# Fitting a Nanobody to a DUF5071 Domain-Containing Protein

## The two chains

The target is a DUF5071 domain-containing protein from Bacillota. The binder is a nanobody of 125 residues. Both are numbered sequentially along the chains shown, so the binder's numbers follow no antibody scheme.

Target sequence: MSEGAKLEDIYKLIKDLSWNNPEHVQRDAVKELSNLKDEDVILLAKQSNDLCSKPCWDNAAIVLKNIGYPANAMALPYLMEWFQDITWPGVRPIITTLKDIETKILIPHIKNASISAINENDDCWANGLVYLIKELNLDQADFNNDKLFWKLEKIADR

Starting binder, the first baseline: QVQLQESGGGLVQAGGSLRLSCAASGGTISDLIMGWFRQAPGKEREFVAASYGSDGYAYYADSVRGRFTISRDNAKNTVYLEMNSLKPEDTAVYYCAAKNYDYDDVDPDSIRVFWGQGTQVTVSS

The predicted pose of the binder on its target:
């Protein structure tokens, strides 16, 4: 049995998360995918048109919450990208998942994403990250009082 | 439990407009994610739009963004899809769908999805 065969099973389960599927198919996929760990969790968080597409995201967020930290750790950088638009499916549930994680774990990921949003001049992503920071009850002191949060807010307000 | 009934489909010329309605019974829509999907002949059912509640959070497929608007009327327990600038490629059966929305409940057996019967939209060139 090869890694390729295991990977194909994971791909099918991720597609089964979509609203297009019957209820029991979605439920079974959530149960099975809740055992993922390490680099395989990236497949739930990385944006895709073909695999974990937007109609999958509400269920994918449930899976990532069920997996929990630290098993979901490798998904964290990719989850920051979900905040590129706060209207996207899964954004509200992912905040609940992130609240289970210690702030010292999250802050480096939020900082990296904030730097990217600023560098790309991405207003919507900046707005989403400010929304996340506020939902986590974080402030400038949590970012060592550097100018990052002020810069992010300035872009988010545009 | 929750039953969804679509209406408002029909034949319209390209560039025209239609308003689809989805009336819910057996439960309130206020606690649900409400969505629209469509299925064209020979294609898989695809996502069109979703609404995450009465506070105005809505998400649209790229193919309809700017032309379609999803909205709710909680007093009538009804969700709408306003379709403008219709194109022949919008021809499909349109389905209303609802999904439960409780992200503190991570039990997969709590997942509930409800579907309407569909309503035909035909856009002539």
């Amino acid at each position: 049995m090869s890694e390729g065969a295991k990977l194909e099973d994971i791909y099918k389960l991720i597609k089964d998360l979509s609203w297009n599927n019957p209820e029991h198919v979605q439920r079974d996929a959530v149960k099975e995918l809740s055992n993922l760990k390490d680099e395989d969790v990236i497949l739930l968080a990385k944006q895709s048109n073909d695999l974990c597409s937007k109609p999958c995201w509400d269920n994918a967020a449930i899976v990532l919450k069920n997996i929990g930290y630290p098993a979901n750790a490798m998904a964290l950088p990719y989850l920051m990208e979900w905040f590129q638009d706060i209207t996207w499916p899964g954004v509200r549930p992912i905040i609940t998942t992130l609240k289970d994680i210690e702030t010292k774990i999250l802050i480096p990921h939020i900082k990296n994403a904030s730097i990217s949003a600023i560098n790309e001049n991405d207003d919507c992503w900046a707005n989403g990250l400010v929304y996340l920071i506020k939902e986590l009850n974080l402030d400038q002191a949590d970012f060592n009082n550097d100018k990052l949060f002020w810069k992010l807010e300035k872009i988010a307000d545009r | 439990q929750v039953q969804l009934q679509e209406s408002g489909g029909g034949l319209v010329q390209a560039g025209g407009s239609l308003r689809l309605s989805c009336a819910a019974s057996g439960g309130t829509i206020s606690d649900l994610i409400m969505g629209w999907f469509r299925q064209a002949p020979g294609k898989e059912r695809e996502f069109v739009a979703a609404s995450y509640g009465s506070d105005g959070y809505a998400y649209y497929a790229d193919s309809v963004r700017g032309r379609f608007t999803i909205s709710r009327d909680n007093a009538k327990n009804t969700v709408y899809l306003e379709m403008n600038s219709l194109k022949p490629e919008d021809t499909a059966v349109y389905y209303c769908a609802a999904k439960n929305y409780d992200y503190d409940d991570v039990d997969p057996d709590s997942i509930r999805v409800f579907w309407g019967q569909g309503t035909q939209v035909t856009v002539s060139s």

Every structure and every binding effect below is computed by a model; nothing has been measured in a laboratory.

## The site

The binder sits on a surface made of helices and loops. The target's W19 meets the binder's I33, F37, A97 and K99. The target's I62 and P93 meet Y103, and I62 and K65 meet V106. On the CDR2 side, Y52, Y57 and Y59 cover the target's I86, W88, P89 and R92, while D55 forms a salt bridge with R92. The far end of CDR3 reaches the target's E23, R27, V30 and K31.

A mutant that comes out ahead becomes the new baseline. Otherwise its mutations are dropped.

## W19 and the CDR2 edge

What happens with I to K at position 33, Y to F at position 57, K to Y at position 99 and Y to F at position 103? In the baseline, I33 touches the target's W19 and D58, and Y57 touches I86 and R92. K99 contacts W19 and hydrogen-bonds to N59, while Y103 contacts I62 and P93.

Result: the mutant comes out far behind in the prediction, and the baseline stays. The model offers no dependable placement, so there are no new contacts to read. K33 puts a charge where a greasy side chain met W19, which may hurt, but four mutations moved together.

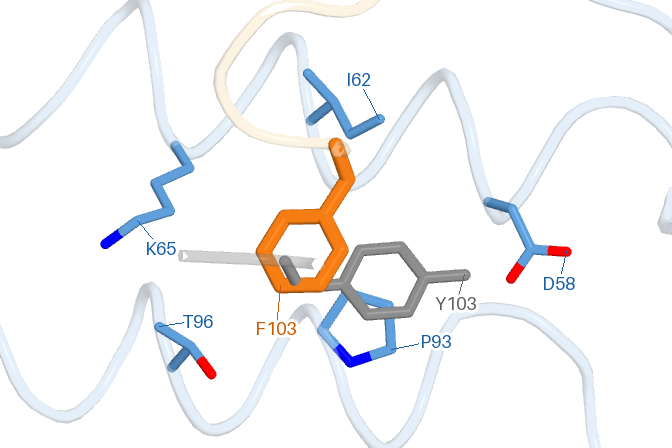
Y103F laid onto the earlier design's pose: old side chain gray, new one orange, target residues D58, I62, K65, P93 and T96 blue. Each close-up shows one of several predicted models, with close polar atoms joined by dashes; the discussion ignores those that don't recur across predictions.

What about I to F at position 33, Y to W at position 57, A to S at position 58 and V to T at position 113? I33 and Y57 touch the target as before. A58 only grazes T87, and V113 contacts E23 and gives it a backbone hydrogen bond.

Result: the predicted effect is strongly negative, and the baseline is kept. Again the modelled pose is too uncertain to interpret. F33 and W57 are both bulkier than what they replace, so crowding is possible, though unproven.

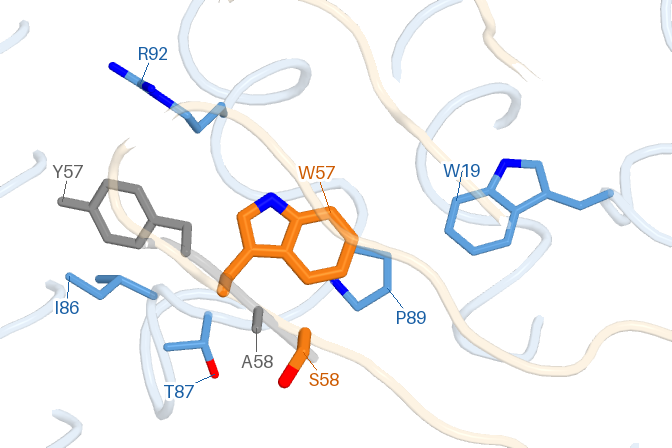
Y57W and A58S, with target residues W19, I86, T87, P89 and R92.

## Around I62 and P93

Now take Y to L at position 101 and V to L at position 106. Y101 has only slight contact with the target's R92, while V106 touches I62, K65 and N66. Does swapping in two leucines help?

Result: the modelled interaction gets stronger, and this mutant becomes the baseline. L106 now touches I62, K65, P93 and T96, and L101 touches D58. Nearby, Y103 gains a backbone hydrogen bond to T96, R45 touches N20, and P108 trades R27 and K31 for I62. Leucine is larger than valine, which may help position 106 cover more greasy surface, but the two mutations are not separated.

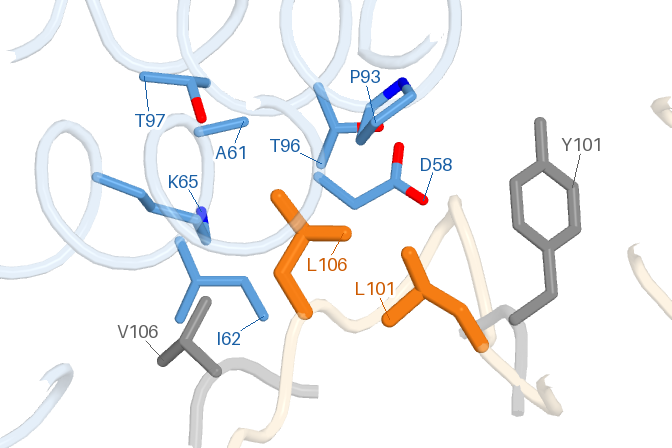
V106L and Y101L, with target residues D58, A61, I62, K65, P93, T96 and T97.

Next, Y to H at position 52, Y to K at position 59, Y to W at position 103 and V to F at position 113. Y52 touches the target's P89, and Y59 covers K54, W88 and P89. Y103 touches R92 and P93 and keeps its backbone bond to T96; V113 still meets E23. Is this set tolerated?

Result: it is predicted to weaken binding by a wide margin, so the baseline stands. No trustworthy arrangement emerges. One plausible strain is K59, a positive charge placed near the target's K54.

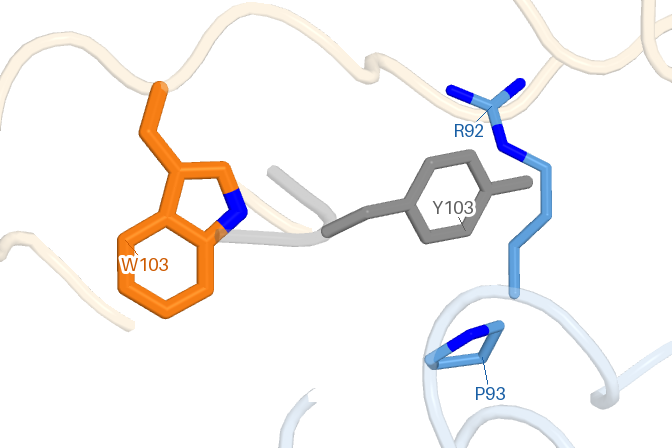
Y103W laid onto the earlier design's pose, with target residues R92 and P93.

Consider I to W at position 33, L to V at position 101, Y to S at position 103 and D to N at position 104. I33 touches the target's W19, L101 touches D58, and Y103 holds R92, P93 and T96 as before. D104 makes only faint contact with T96.

Result: affinity is expected to fall sharply, and the baseline does not change. The model cannot settle on a pose. S103 is small and has no aromatic ring to set against R92 and P93, a possible part of the loss.

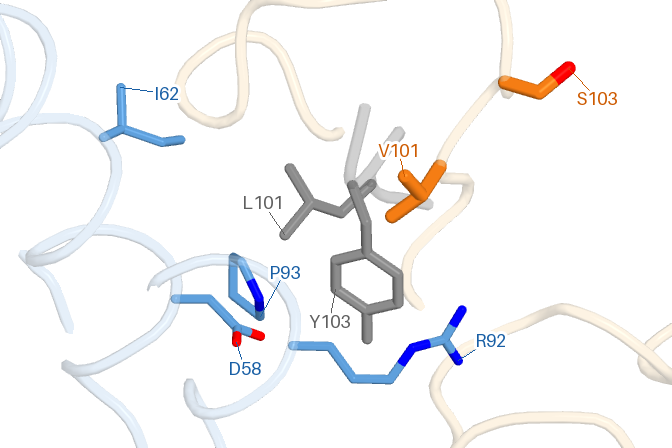
Y103S and L101V laid onto the earlier design's pose, with target residues D58, I62, R92 and P93.

## From W19 to E23

A to F at position 97 and V to T at position 113 come as a pair. A97 touches the target's W19; V113 touches E23 and adds a backbone hydrogen bond. Would a large aromatic by W19 and a more polar residue by E23 pay off?

Result: the mutant lands far behind in the prediction, and both mutations are dropped. The binding pose is left unresolved. The lost contacts do not explain why, since an aromatic residue could in principle suit W19.

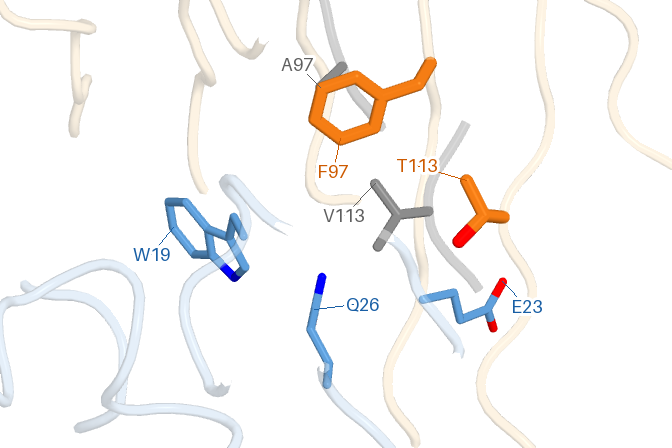
V113T and A97F, with target residues W19, E23 and Q26.

V to T at position 113 returns, now with Y to F at position 57, P to A at position 108 and S to N at position 110. Y57 touches the target's I86 and T87, P108 touches V30 and I62, and S110 has no steady contact. V113 is as before. Does the new company matter?

Result: the modelled interaction gets much stronger, and all four mutations enter the baseline. Yet the contacts hardly grow: F57 touches T87 only, A108 touches R27 and V30, N110 still touches nothing steadily, and T113 keeps just its backbone bond to E23. These contacts do not account for so large a gain, and no single mutation can claim it.

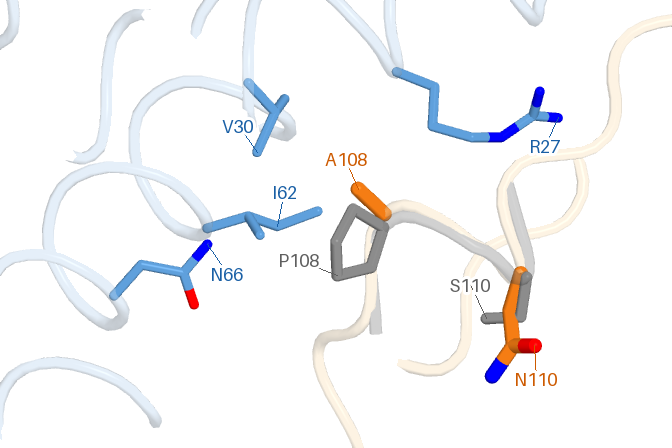
P108A and S110N, with target residues R27, V30, I62 and N66.

## The centre of CDR3

I to V at position 33 and L to P at position 101 are the next pair. I33 rests against the target's W19 and L101 against D58. Is a slightly smaller residue at 33 acceptable beside a proline at 101?

Result: binding is predicted to weaken greatly, and the baseline is retained. There is no reliable pose to examine. V33 offers W19 a little less greasy surface, but P101 could equally be at fault.

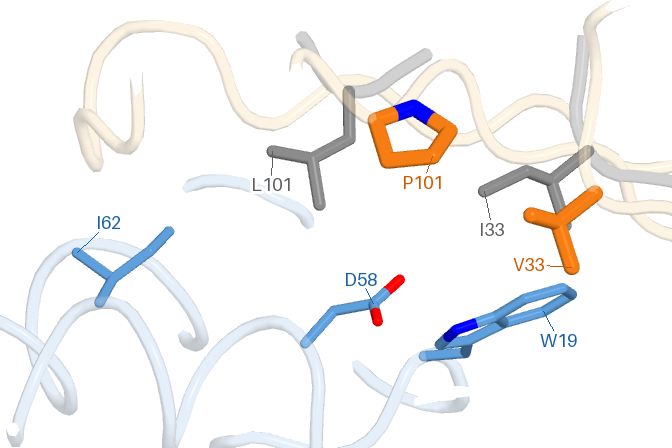
I33V and L101P, with target residues W19, D58 and I62.

Now M to V at position 34, Y to Q at position 103, L to W at position 106 and A to L at position 108. M34 lightly brushes the target's W19. Y103 touches R92 and P93, with its backbone bound to T96; L106 covers I62, K65, P93 and T96; A108 touches R27 and V30. Can these spots take such changes?

Result: the predicted effect is negative and large, so nothing carries forward. The complex is not modelled with confidence. W106 is much bulkier than leucine and may not fit the same space, though three other mutations cloud the matter.

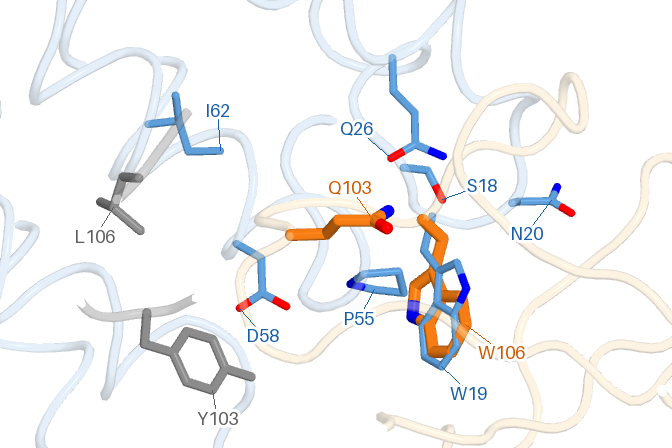
L106W and Y103Q laid onto the earlier design's pose, with target residues S18, W19, N20, Q26, P55, D58 and I62.

What do K to S at position 99 and L to F at position 106 do together? K99 touches the target's W19 and now forms a salt bridge with D58, and L106 holds its four contacts.

Result: the pair is expected to reduce affinity severely, leaving the baseline in place. The new contacts cannot be read with any assurance. S99 carries no charge to pair with D58, which may contribute, but F106 changed too.

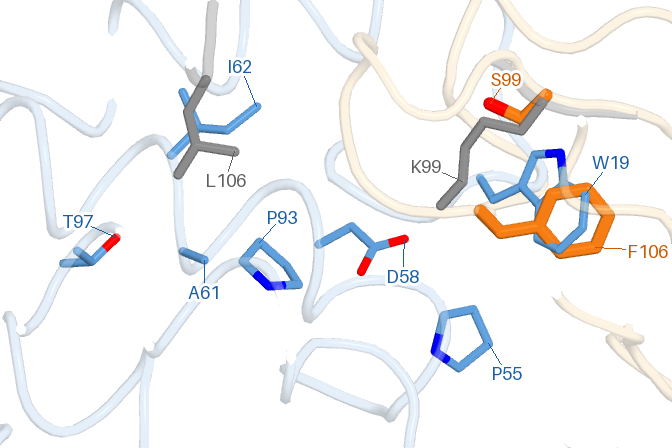
L106F and K99S laid onto the earlier design's pose, with target residues W19, P55, D58, A61, I62, P93 and T97.

Try Y to V at position 103 with I to L at position 111. Y103 touches the target's R92 and P93 and has its backbone bond to T96. I111 makes light contact with E23, Q26, R27, N59 and I62.

Result: the mutant falls far behind in the prediction, and the baseline holds. This time the contacts can be read: V103 keeps all those of Y103, and L111 rests on Q26. The listed contacts therefore do not explain the size of the drop.

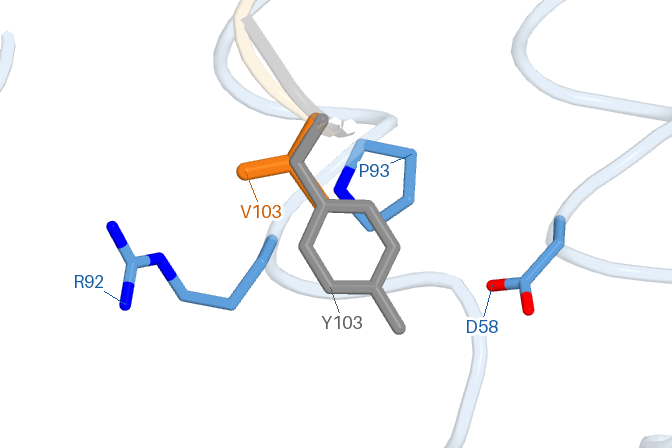
Y103V, with target residues D58, R92 and P93.

L to R at position 106 comes with I to M at position 111. L106 still covers the target's I62, K65, P93 and T96, and I111 keeps its light contacts. Can a charge work at 106?

Result: the modelled interaction gets far weaker, and neither mutation is kept. The model leaves the placement in doubt. R106 would bring a positive charge towards K65, also positive, which is a likely but unisolated cause.

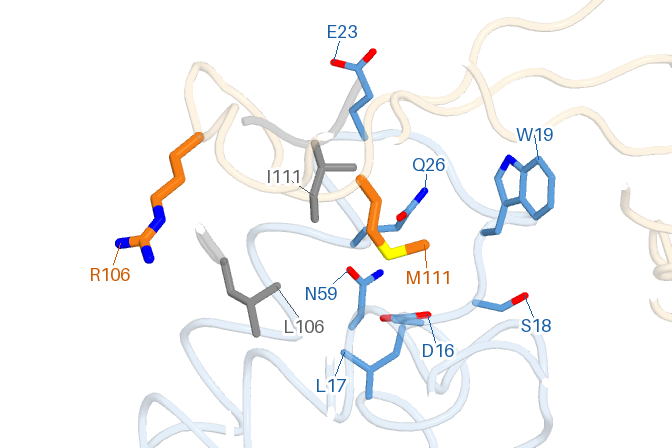
L106R and I111M laid onto the earlier design's pose, with target residues D16, L17, S18, W19, E23, Q26 and N59.

## W19, D58 and N59

A to F at position 97 returns, this time with K to Y at position 99. A97 touches the target's W19. K99 touches W19 and forms the salt bridge with D58. Is it worth giving up that charge for a second aromatic?

Result: this mutant comes out ahead in the prediction and becomes the baseline. F97 touches W19, while Y99 touches W19, D58 and N59 and hydrogen-bonds to N59. Elsewhere F47 reaches W19, L101 reaches I62, and Y103 hydrogen-bonds to D58. Aromatic side chains probably suit W19 here, although the two mutations share the credit.

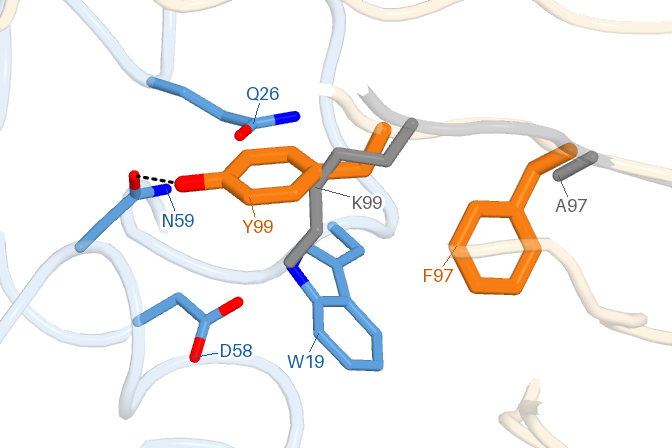
K99Y and A97F, with target residues W19, Q26, D58 and N59.

## I62 and the R92 edge

F to Y at position 57 restores the starting residue, and L to S at position 106 joins it. F57 touches the target's I86 and T87. L106 now covers A61, I62, K65, P93 and T96.

Result: binding is predicted to weaken drastically, and the baseline remains. No firm pose supports a contact-by-contact reading. S106 is small and polar where leucine met greasy I62 and P93, so it is the likelier suspect, but not a proven one.

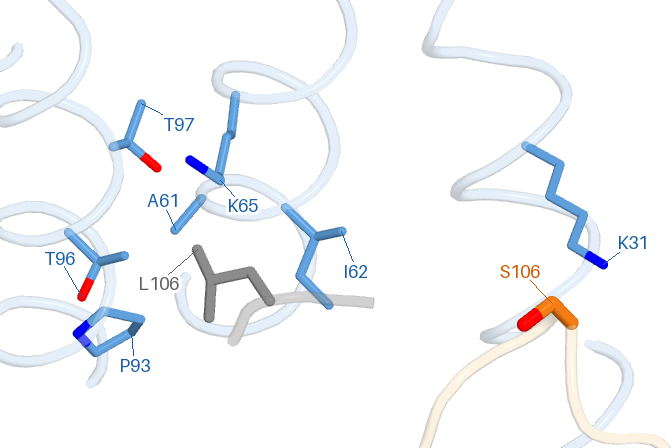
L106S laid onto the earlier design's pose, with target residues K31, A61, I62, K65, P93, T96 and T97.

How much does the salt bridge to the target's R92 matter? D to N at position 55 removes the charge that makes it, and F to L at position 57 swaps the ring that touches I86 and T87.

Result: predicted affinity is essentially unchanged, and the baseline stays. N55 has no steady contact, and L57 touches only T87. The salt bridge may add little in this model, unless one mutation offsets the other.

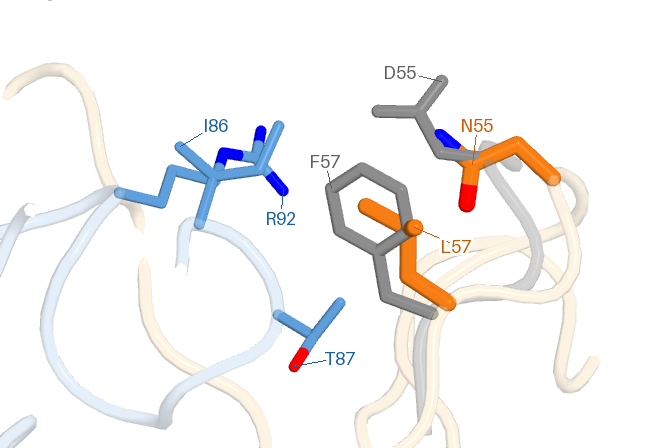
F57L and D55N, with target residues I86, T87 and R92.

## P89, D58 and the W19 face

Y to K at position 52, A to V at position 58, Y to W at position 103 and I to Y at position 111 arrive together. Y52 touches the target's P89, A58 grazes T87, and I111 touches I62. Y103 touches D58, R92 and P93, hydrogen-bonds to D58, and keeps its backbone bond to T96.

Result: the mutant is predicted to weaken binding heavily, so the baseline is unchanged. Its pose stays unclear. W103 lacks tyrosine's hydroxyl, so the bond to D58 may be lost, but this is one change among four.

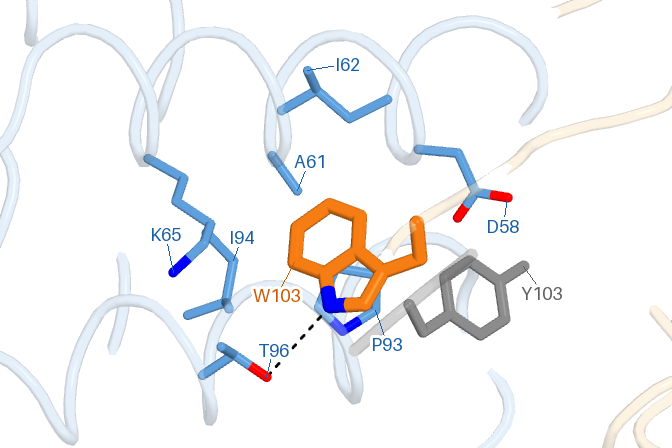
Y103W, with target residues D58, A61, I62, K65, P93, I94 and T96.

Finally, Y to F at position 59, F to R at position 97, Y to M at position 99 and L to P at position 106. Y59 covers the target's K54, W88 and P89; F97 touches W19; Y99 touches W19, D58 and N59, with a hydrogen bond to N59; L106 has its five contacts.

Result: the predicted effect is strongly negative, and the baseline survives. The model gives no pose worth interpreting. M99 has no hydroxyl to bond with N59, one possible loss among several.

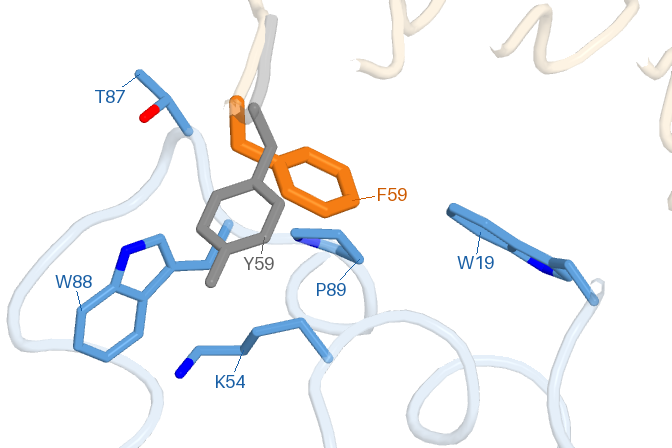
Y59F laid onto the earlier design's pose, with target residues W19, K54, T87, W88 and P89.

## The overall best

The best design is the baseline set by F97 and Y99. It also carries F57, L101, L106, A108, N110 and T113, and is predicted to bind far more strongly than the starting nanobody.

Final binder: QVQLQESGGGLVQAGGSLRLSCAASGGTISDLIMGWFRQAPGKEREFVAASYGSDGFAYYADSVRGRFTISRDNAKNTVYLEMNSLKPEDTAVYYCFAYNLDYDDLDADNIRTFWGQGTQVTVSS

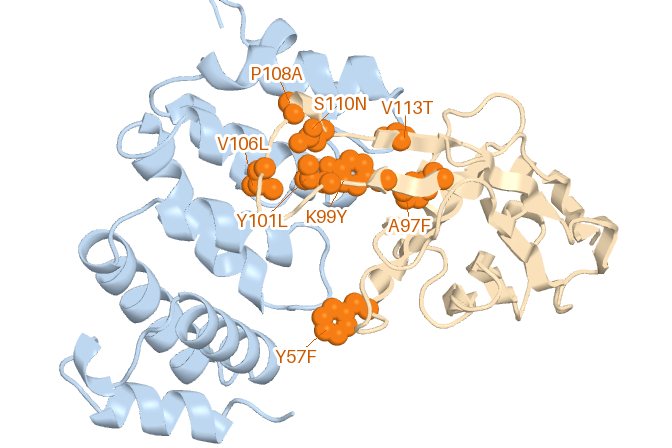
The whole final complex, with the target pale blue, the binder pale orange, and the side chains that differ from the start shown as orange spheres.

## What this target wants from a binder

Around the target's W19, the predictions favor greasy and aromatic side chains: I33, F97 and Y99 in the best design. K, F, W and V at position 33 all appear only in mutants that fall far behind, always in company. A97F fails beside V113T in one background and succeeds beside K99Y in another that already holds T113, so a mutation's surroundings count.

At position 106, facing I62, K65 and P93, the predictions favor leucine. W, F, R, S and P all occur in heavily weakened mutants, so charge, polarity and large rings look risky, though none is tested alone. L101 is also favored, while V and P there appear only in losing sets.

Position 103 is best left as tyrosine, which meets D58, R92 and P93. F, W, S, Q and V all coincide with large predicted losses, even when V keeps the listed contacts.

The CDR2 edge is mixed. Position 57 accepts F, and L does no evident harm beside N55, so the salt bridge from D55 to R92 looks dispensable in the model. Y52 and Y59 are safer kept, since their replacements appear only in losing groups. Near E23, T113 works in the best design but not in every background. The salt bridge from D109 to K31 and the like charges of R112 and the target's R27 remain untested.